Side-chain changes in a minibinder for an acyl carrier protein

The binder covers a mostly helical face of an acyl carrier protein from Alphaproteobacteria, where a hydrophobic patch of phenylalanine, methionine and isoleucine lies beside an acidic rim that runs into a loop.

Target sequence: MSATDHEQIFDKICELLVPYNPKKLAITRQSGIVTDLGVDSTAVFDLIMGLEDHYDISIPMEMVSDIKTVGELVNAVKQLISEQ

Starting binder, 65 residues: PPPPTRRERRLIRLLRFFVPGAPPESLEEYAREYRALRGSGELGRAKRLLARFFRENGVSLDRLA

Predicted structure:
């Protein structure tokens, strides 16, 4: 797994968050998806489906409920891609 | 009706996690409508459809937030 794969996944998440980040808050790996970015539960569900569709993976909902930050989501997606 | 697409099956899996007793036909109909709205770029309508489905089934998505 290369550093460019991490950056690609991070960039995709930022892209999927655009409709839910109208104030264009700066997004970092430490950004809390709910706490800092204000993404509501329905938007989280939609973000997850967008990632599943793009990467052709299945993200367990148990894993989703444990993820708090963008960086944690990047790591989860990376792990699931490698386990394909 | 045609069989669910791969994307529809993923959505059905997620919906069944939150609403395990929902009839399969209901999940398939919802998934098809949701994917059609997403495919046409109507994200707000897709989000409202999702919110309505969970509200009608008494399910909270709070554990995702």
């Amino acid at each position: 797994m290369s550093a460019t794969d991490h950056e690609q996944i991070f960039d995709k998440i930022c892209e999927l968050l655009v409709p839910y980040n109208p104030k264009k808050l700066a997004i970092t790996r430490q950004s809390g998806i709910v706490t800092d970015l204000g993404v509501d539960s329905t938007a989280v569900f939609d973000l997850i489906m967008g990632l599943e569709d793009h990467y052709d993976i299945s993200i367990p909902m148990e894993m989703v409920s444990d993820i708090k930050t963008v960086g944690e989501l990047v790591n989860a997606v990376k792990q699931l891609i490698s386990e394909q | 009706p045609p069989p669910p697409t791969r994307r529809e099956r993923r959505l059905i899996r997620l919906l069944r996690f939150f609403v395990p007793g929902a009839p399969p036909e209901s999940l398939e109909e919802y998934a098809r409508e949701y994917r059609a709205l997403r495919g046409s770029g109507e994200l707000g309508r897709a989000k409202r459809l999702l919110a309505r489905f969970f509200r009608e089934n008494g399910v909270s998505l709070d554990r995702l937030a």

All structures and outcomes here come from computation, and none has been measured.

In the starting model, the binder's first helix lays Leu11, Leu14, Phe17 and Phe18 over the target's Phe45, Met49 and Met61, while its arginines meet the target's Glu52, Asp53 and Asp56. The second helix reaches target Asp46 and Asp53, and the third covers target Thr42 and Phe45 before ending in a loop. Each round makes one change to the parent sequence, meaning the best design so far, and is judged against it.

We begin with L61Y in the binder's terminal loop, where Leu61 makes a backbone hydrogen bond to target Ser41. The variant ranks better and becomes the parent sequence. Tyr61 has no persistent partner on the target, but binder Phe18 now rests against target Ser41, so the benefit may come indirectly, from how the binder settles.

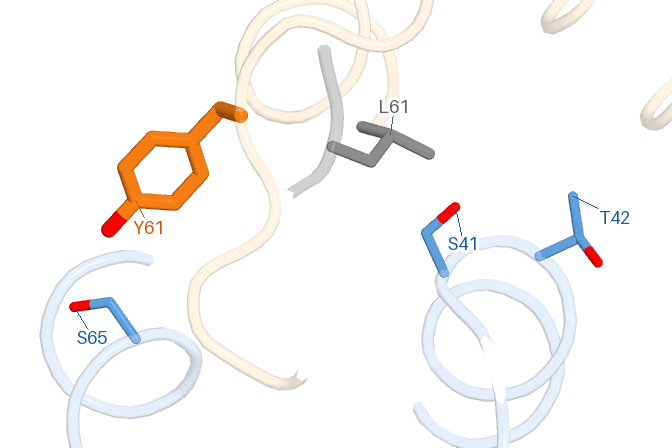
L61Y near target Ser41, Thr42 and Ser65, with the old side chain in gray, the new one in orange and target residues in blue. These views use one predicted model apiece and draw its polar contacts as dashes; the text follows the consensus of the predictions, so the two can differ.

Round 2, F18E, replaces that first-helix phenylalanine, which lies against target Ser41 and Phe45. Predicted binding is far weaker, and the change is dropped. The variant cannot be placed reliably on the target, probably because it loses aromatic packing and brings a carboxylate to a hydrophobic patch on an already acidic protein.

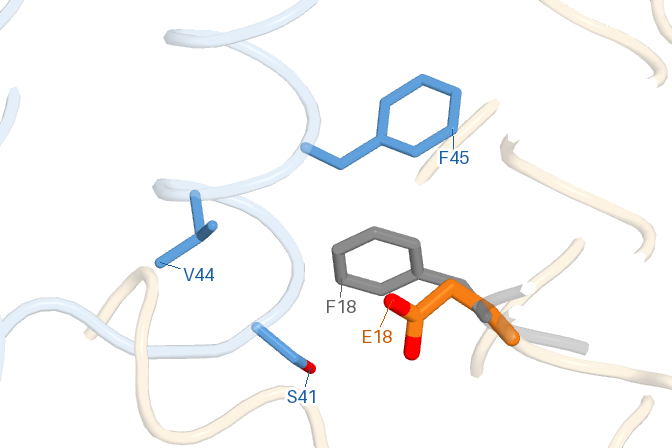
F18E, overlaid on the parent's pose, with target Ser41, Val44 and Phe45.

In the binder's third helix, L43S alters a leucine that makes no regular contact with the target. The ranking hardly moves, and the parent sequence stands. Ser43 also stays clear of the target. The salt bridge from binder Arg38 to target Asp46 disappears in this model, at no apparent cost.

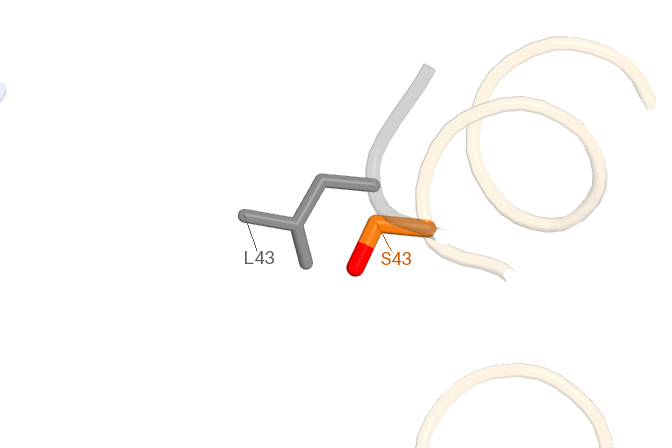
L43S, with no target residue near enough to draw.

Round 4 tries L14R in the first helix, where the leucine sits among target Phe45, Ile48, Met49 and Met61. This variant underperforms badly in silico and is set aside. No dependable binding geometry emerges; the likely trouble is the cost of burying a charge in the middle of the hydrophobic patch.

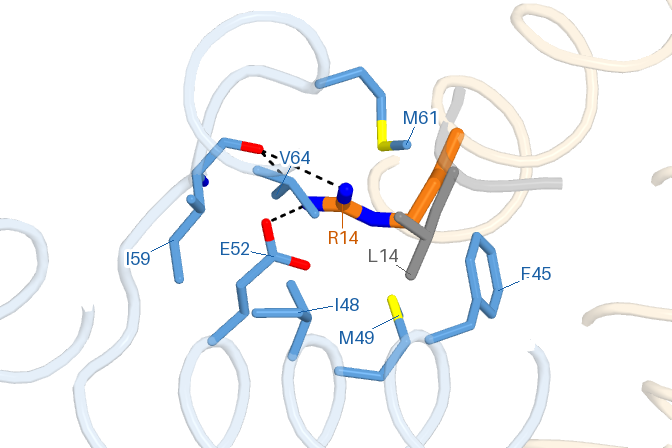
L14R among target Phe45, Ile48, Met49, Glu52 and Met61.

One helical turn away, R10W replaces an arginine that forms salt bridges with target Asp53 and Asp56, hydrogen-bonds to the backbone of Ile57, and lies along Glu52, Ile57 and Ser58. The change is expected to reduce affinity sharply, so the arginine stays. The modelled complex becomes uncertain. Tryptophan offers bulk, but presumably cannot replace a charged group that donates hydrogen bonds in several directions.

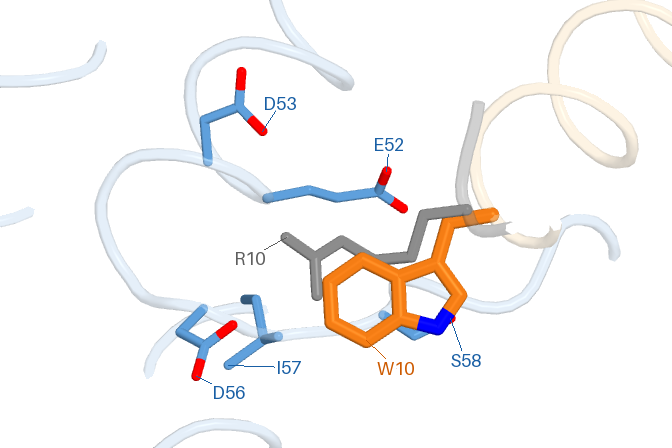
R10W with target Glu52, Asp53, Asp56, Ile57 and Ser58.

R63T takes us back to the terminal loop, where the arginine only grazes target Ser65 and Lys68. Predicted binding is essentially unchanged, and the change is not adopted. Thr63 makes no lasting contact, suggesting that those glancing interactions contribute little.

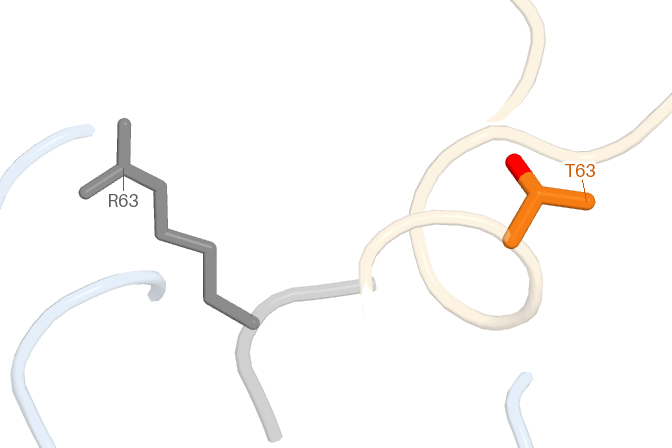
R63T, with the parent overlaid on the new pose and no target residue in range.

Next door, D62A removes a loop carboxylate that just brushes target Ser41. The variant ranks far worse and is discarded. It has no reliable docked arrangement, and so faint a contact does not explain the loss. Binder Asp62 may help shape its own loop, as aspartates often do by hydrogen bonding to nearby backbone.

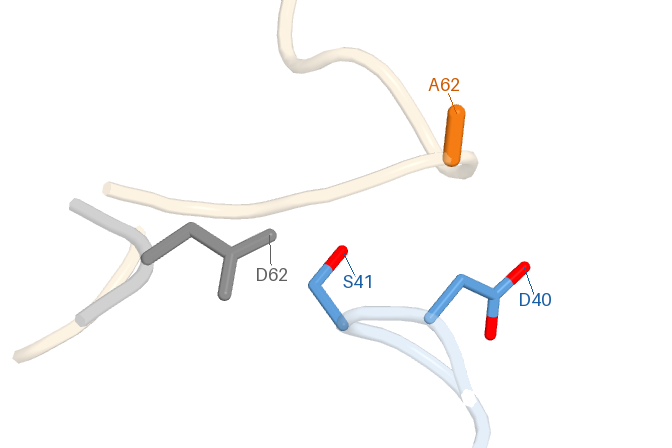
D62A, overlaid on the parent's pose, beside target Asp40 and Ser41.

Round 8 is R38S, at a second-helix arginine paired with target Asp46. Predicted binding weakens greatly, and the parent keeps Arg38. The variant finds no convincing position on the target. Losing a long cationic side chain beside an acidic surface is a plausible cause, though the salt bridge alone may not account for it, since that vanishes harmlessly in round 3.

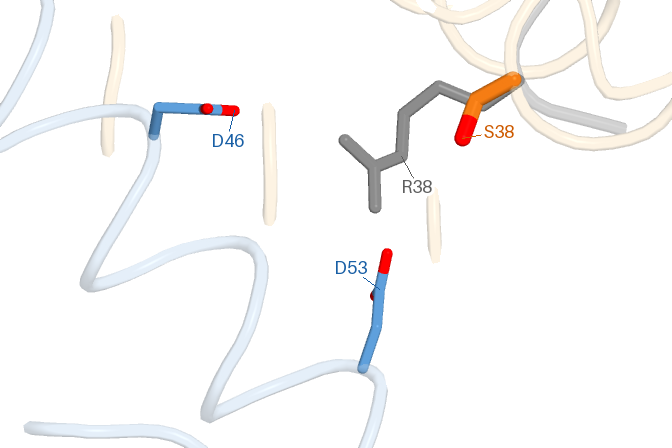
R38S, overlaid on the parent's pose, with target Asp46 and Asp53.

D62N revisits the loop aspartate and its light contact with target Ser41. It ranks about level with the parent sequence, which is retained. Asn62 holds no consistent contact with the target. Taken with the alanine result, this suggests that the charge is dispensable, while a polar side chain of this shape matters, perhaps for the loop's conformation.

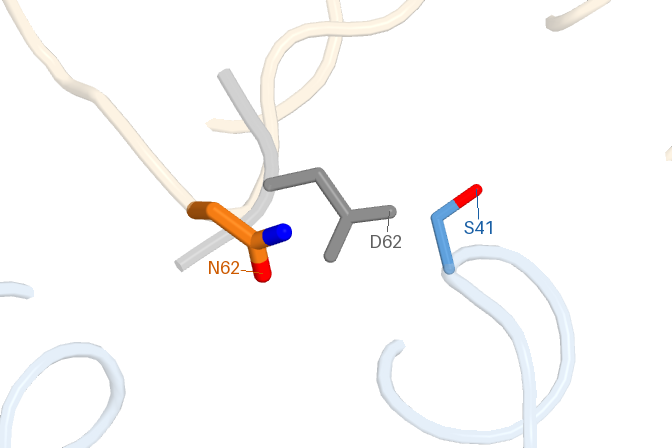
D62N beside target Ser41.

With F17I, the change falls on a first-helix ring that leans on target Met61. The two designs perform alike in silico, and Phe17 stays. Isoleucine still reaches Met61, so an aliphatic group seems adequate here. Elsewhere, binder Arg7 gains packing against target Asp53, while binder Leu14 and Phe18 lose touch with target Met61 and Ser41, respectively.

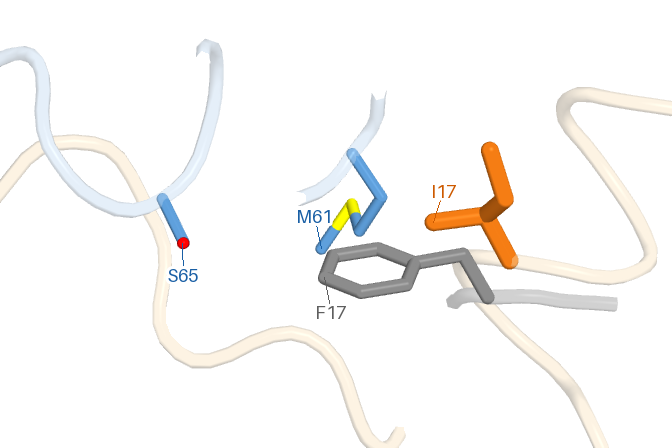
F17I with target Met61 and Ser65.

Round 11, L64S, exchanges a terminal-loop leucine that rests on target Val44. No appreciable shift in affinity is expected, and the parent sequence carries on. Serine gives up the contact, which implies that this peripheral packing adds little.

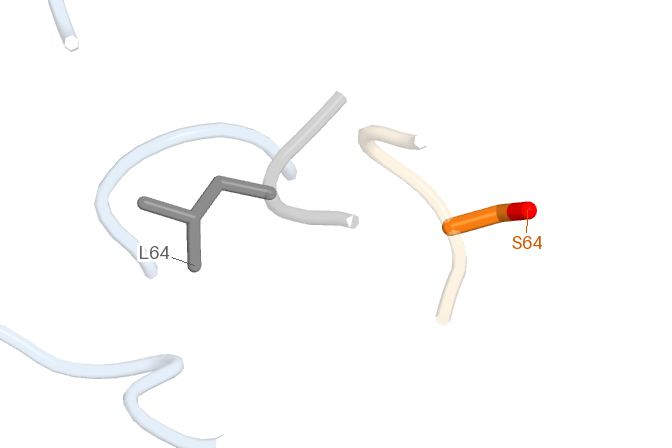
L64S, with the parent overlaid on the new pose and no target residue close enough to show.

L11T puts a smaller, partly polar residue in the first helix, where the leucine contacts target Phe45 and Met49. The variant outperforms its parent by a wide margin in silico and is carried forward. Thr11 keeps only the Met49 contact, and binder Arg7 gains packing against target Asp53. That gain also appears in round 10 without benefit, so a likelier explanation is that the smaller side chain lets the helix seat more comfortably.

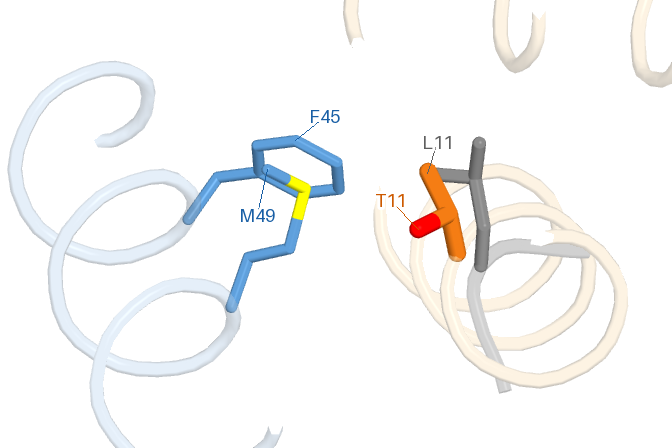
L11T with target Phe45 and Met49.

Y30M changes a second-helix tyrosine with no sustained target contact. Predicted binding is stronger, and Met30 joins Tyr61 and Thr11 in the parent sequence. The methionine does not engage the target either, and binder Thr11 loses its contact with target Met49. The contacts do not explain the gain; altered packing within the binder is one possibility.

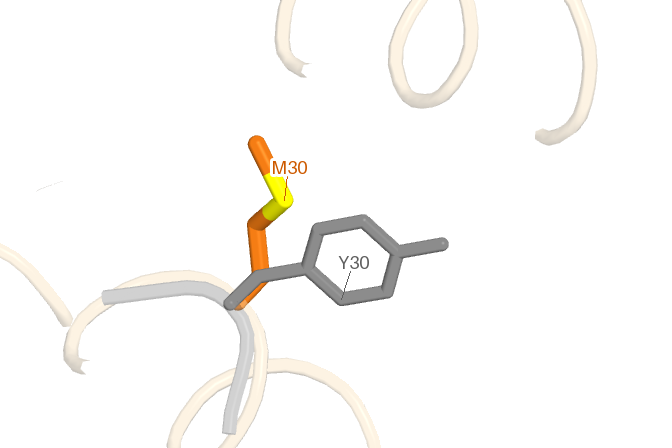
Y30M, with no target residue within drawing distance.

Round 14 makes R7S in the first helix, where the arginine lies against target Asp53 and hydrogen-bonds to its backbone. The design ranks worse and is not kept. Ser7 has no stable target contact. Binder Arg10 also loses its salt bridge to target Asp53 and trades packing on target Ser58 for a hydrogen bond. Serine is probably too short to hold this part of the acidic rim.

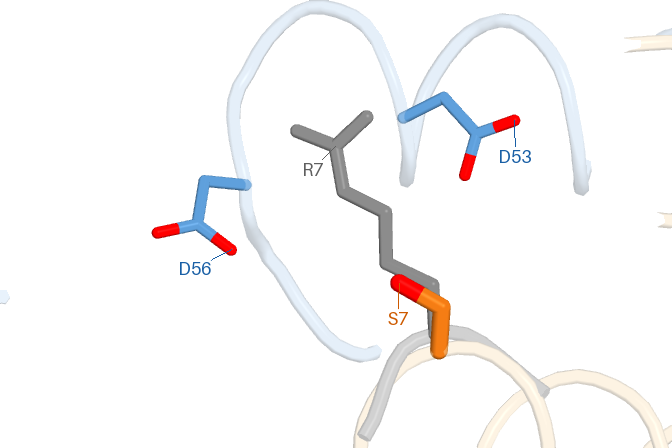
R7S with target Asp53 and Asp56.

F17R returns to the binder phenylalanine that covers target Met61. This change is expected to reduce affinity and is left behind. Arg17 still lies on Met61. Binder Arg10 gains hydrogen bonds to target Ser58 and the Asp56 backbone, but loses its Ser58 packing and its salt bridge to target Asp53, which now pairs with binder Arg38. Since isoleucine is tolerated, position 17 appears to prefer a nonpolar side chain.

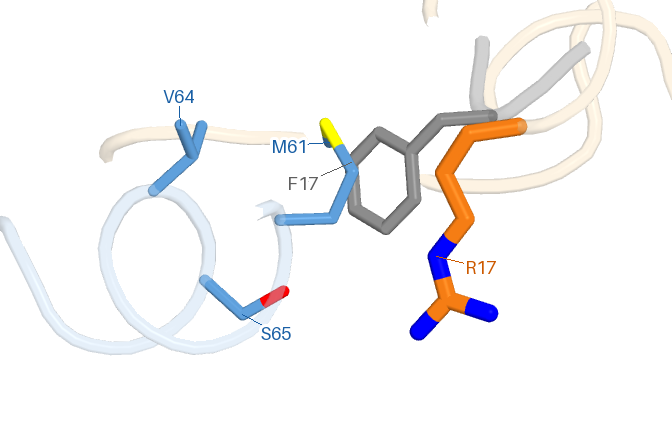
F17R with target Met61, Val64 and Ser65.

Round 16 applies L14R to the current parent, whose leucine is again surrounded by target Phe45, Ile48, Met49 and Met61. It ranks far worse, and the leucine remains. This time the contacts can be read: Arg14 keeps those neighbors, adds a salt bridge to target Glu52 and hydrogen-bonds to the backbone of target Ile59. Binder Arg10 shifts its packing from target Ile57 and Ser58 to Met49, and binder Phe18 from target Ser41 to Met61. The added polar bonds apparently cannot repay the cost of fitting a large, charged group into this site.

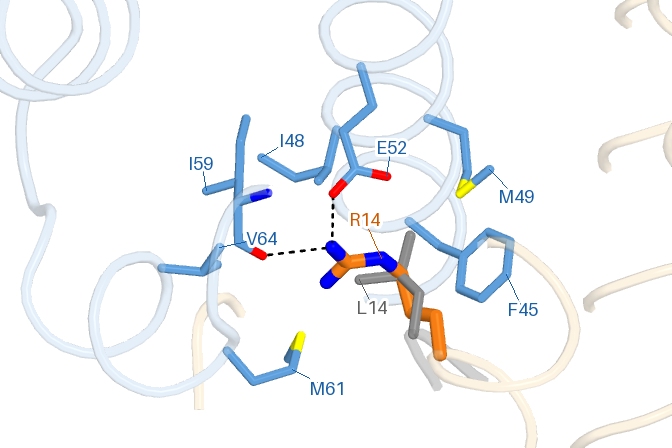
L14R with target Phe45, Ile48, Met49, Glu52, Ile59 and Met61.

L64H alters the loop leucine, which in this parent only skims target Val34, Val64 and Lys68. The ranking is much the same, so the parent stands. His64 makes similarly faint contact with target Val34 and Ser65, as might be expected at the fringe of the site.

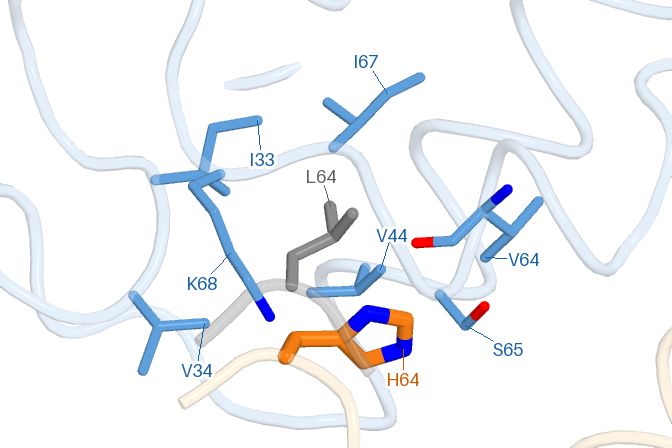
L64H near target Val34, Val64, Ser65 and Lys68.

Near the start of the first helix, R6K replaces an arginine that forms a salt bridge with target Asp56. Predicted binding holds steady, and the change is not taken up. Lysine preserves the bridge, so positive charge seems sufficient. Binder Arg7 gains a salt bridge to target Asp53 as binder Arg10 loses its own, and Arg10 swaps its packing on target Ser58 for hydrogen bonds to that residue and the Asp56 backbone.

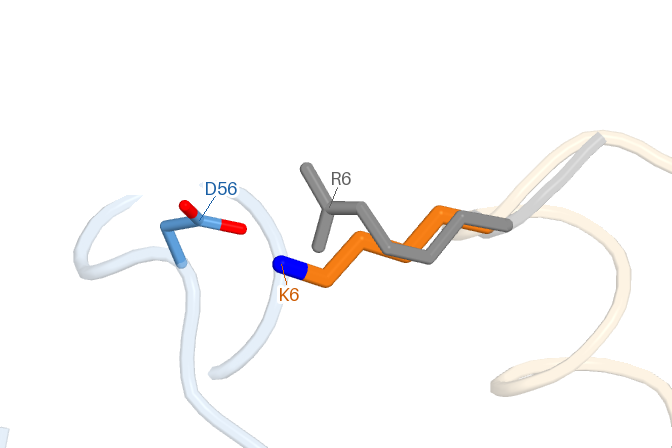
R6K with target Asp56.

Round 19 tests L64I, at the same leucine lying loosely by target Val34, Val64 and Lys68. It neither outperforms nor underperforms in silico, and the parent is unchanged. Ile64 just reaches target Ser65 and Lys68. With serine, histidine and isoleucine all tolerated, this side chain seems to matter little.

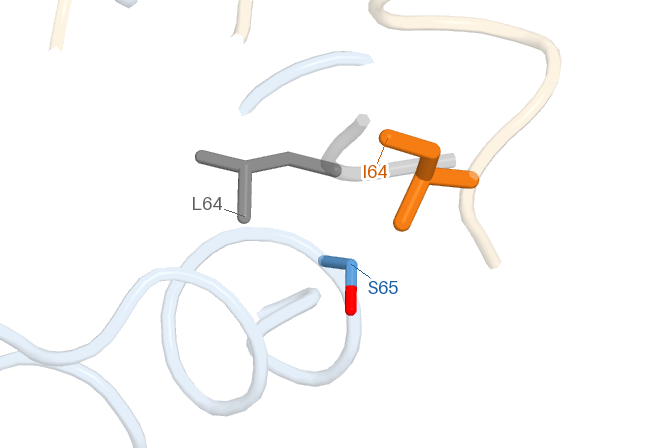
L64I, with the parent overlaid on the new pose, beside target Ser65.

The best design overall is the parent sequence established in round 13, carrying L61Y, L11T and Y30M. It ranks far better than the start, and its interface is predicted with confidence.

Final binder: PPPPTRRERRTIRLLRFFVPGAPPESLEEMAREYRALRGSGELGRAKRLLARFFRENGVSYDRLA

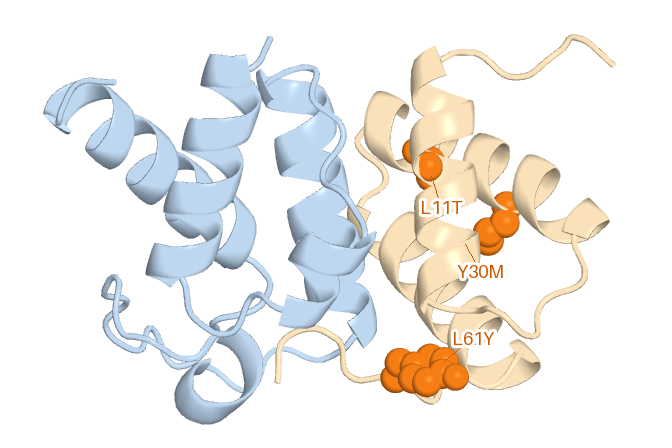
The final complex, with the target in pale blue, the binder in pale orange and side chains that differ from the start as orange spheres.

For this target, the predictions favor a nonpolar center flanked by positive charge. Binder Leu14 and Phe18 cover the patch around target Phe45, and either phenylalanine or isoleucine serves at binder position 17, against target Met61. Binder Leu15, Tyr34, Leu50 and Phe54 complete the cover, though they are untested here. Along the acidic rim, the models favor arginine at binder positions 7, 10 and 38, facing target Asp53, Asp56 and Asp46, and accept either arginine or lysine at position 6.

The predicted gains come from binder residues with no persistent target contact in the final model: threonine in place of leucine at 11, methionine at 30 and tyrosine at 61. Such positions deserve attention, as does binder position 62, where aspartate or asparagine is favored over alanine. Positions 43, 63 and 64 tolerate the changes tried. What the predictions disfavor is charge at binder positions 14, 17 or 18, even when it adds polar contacts, and replacing the rim arginines with short or aromatic side chains.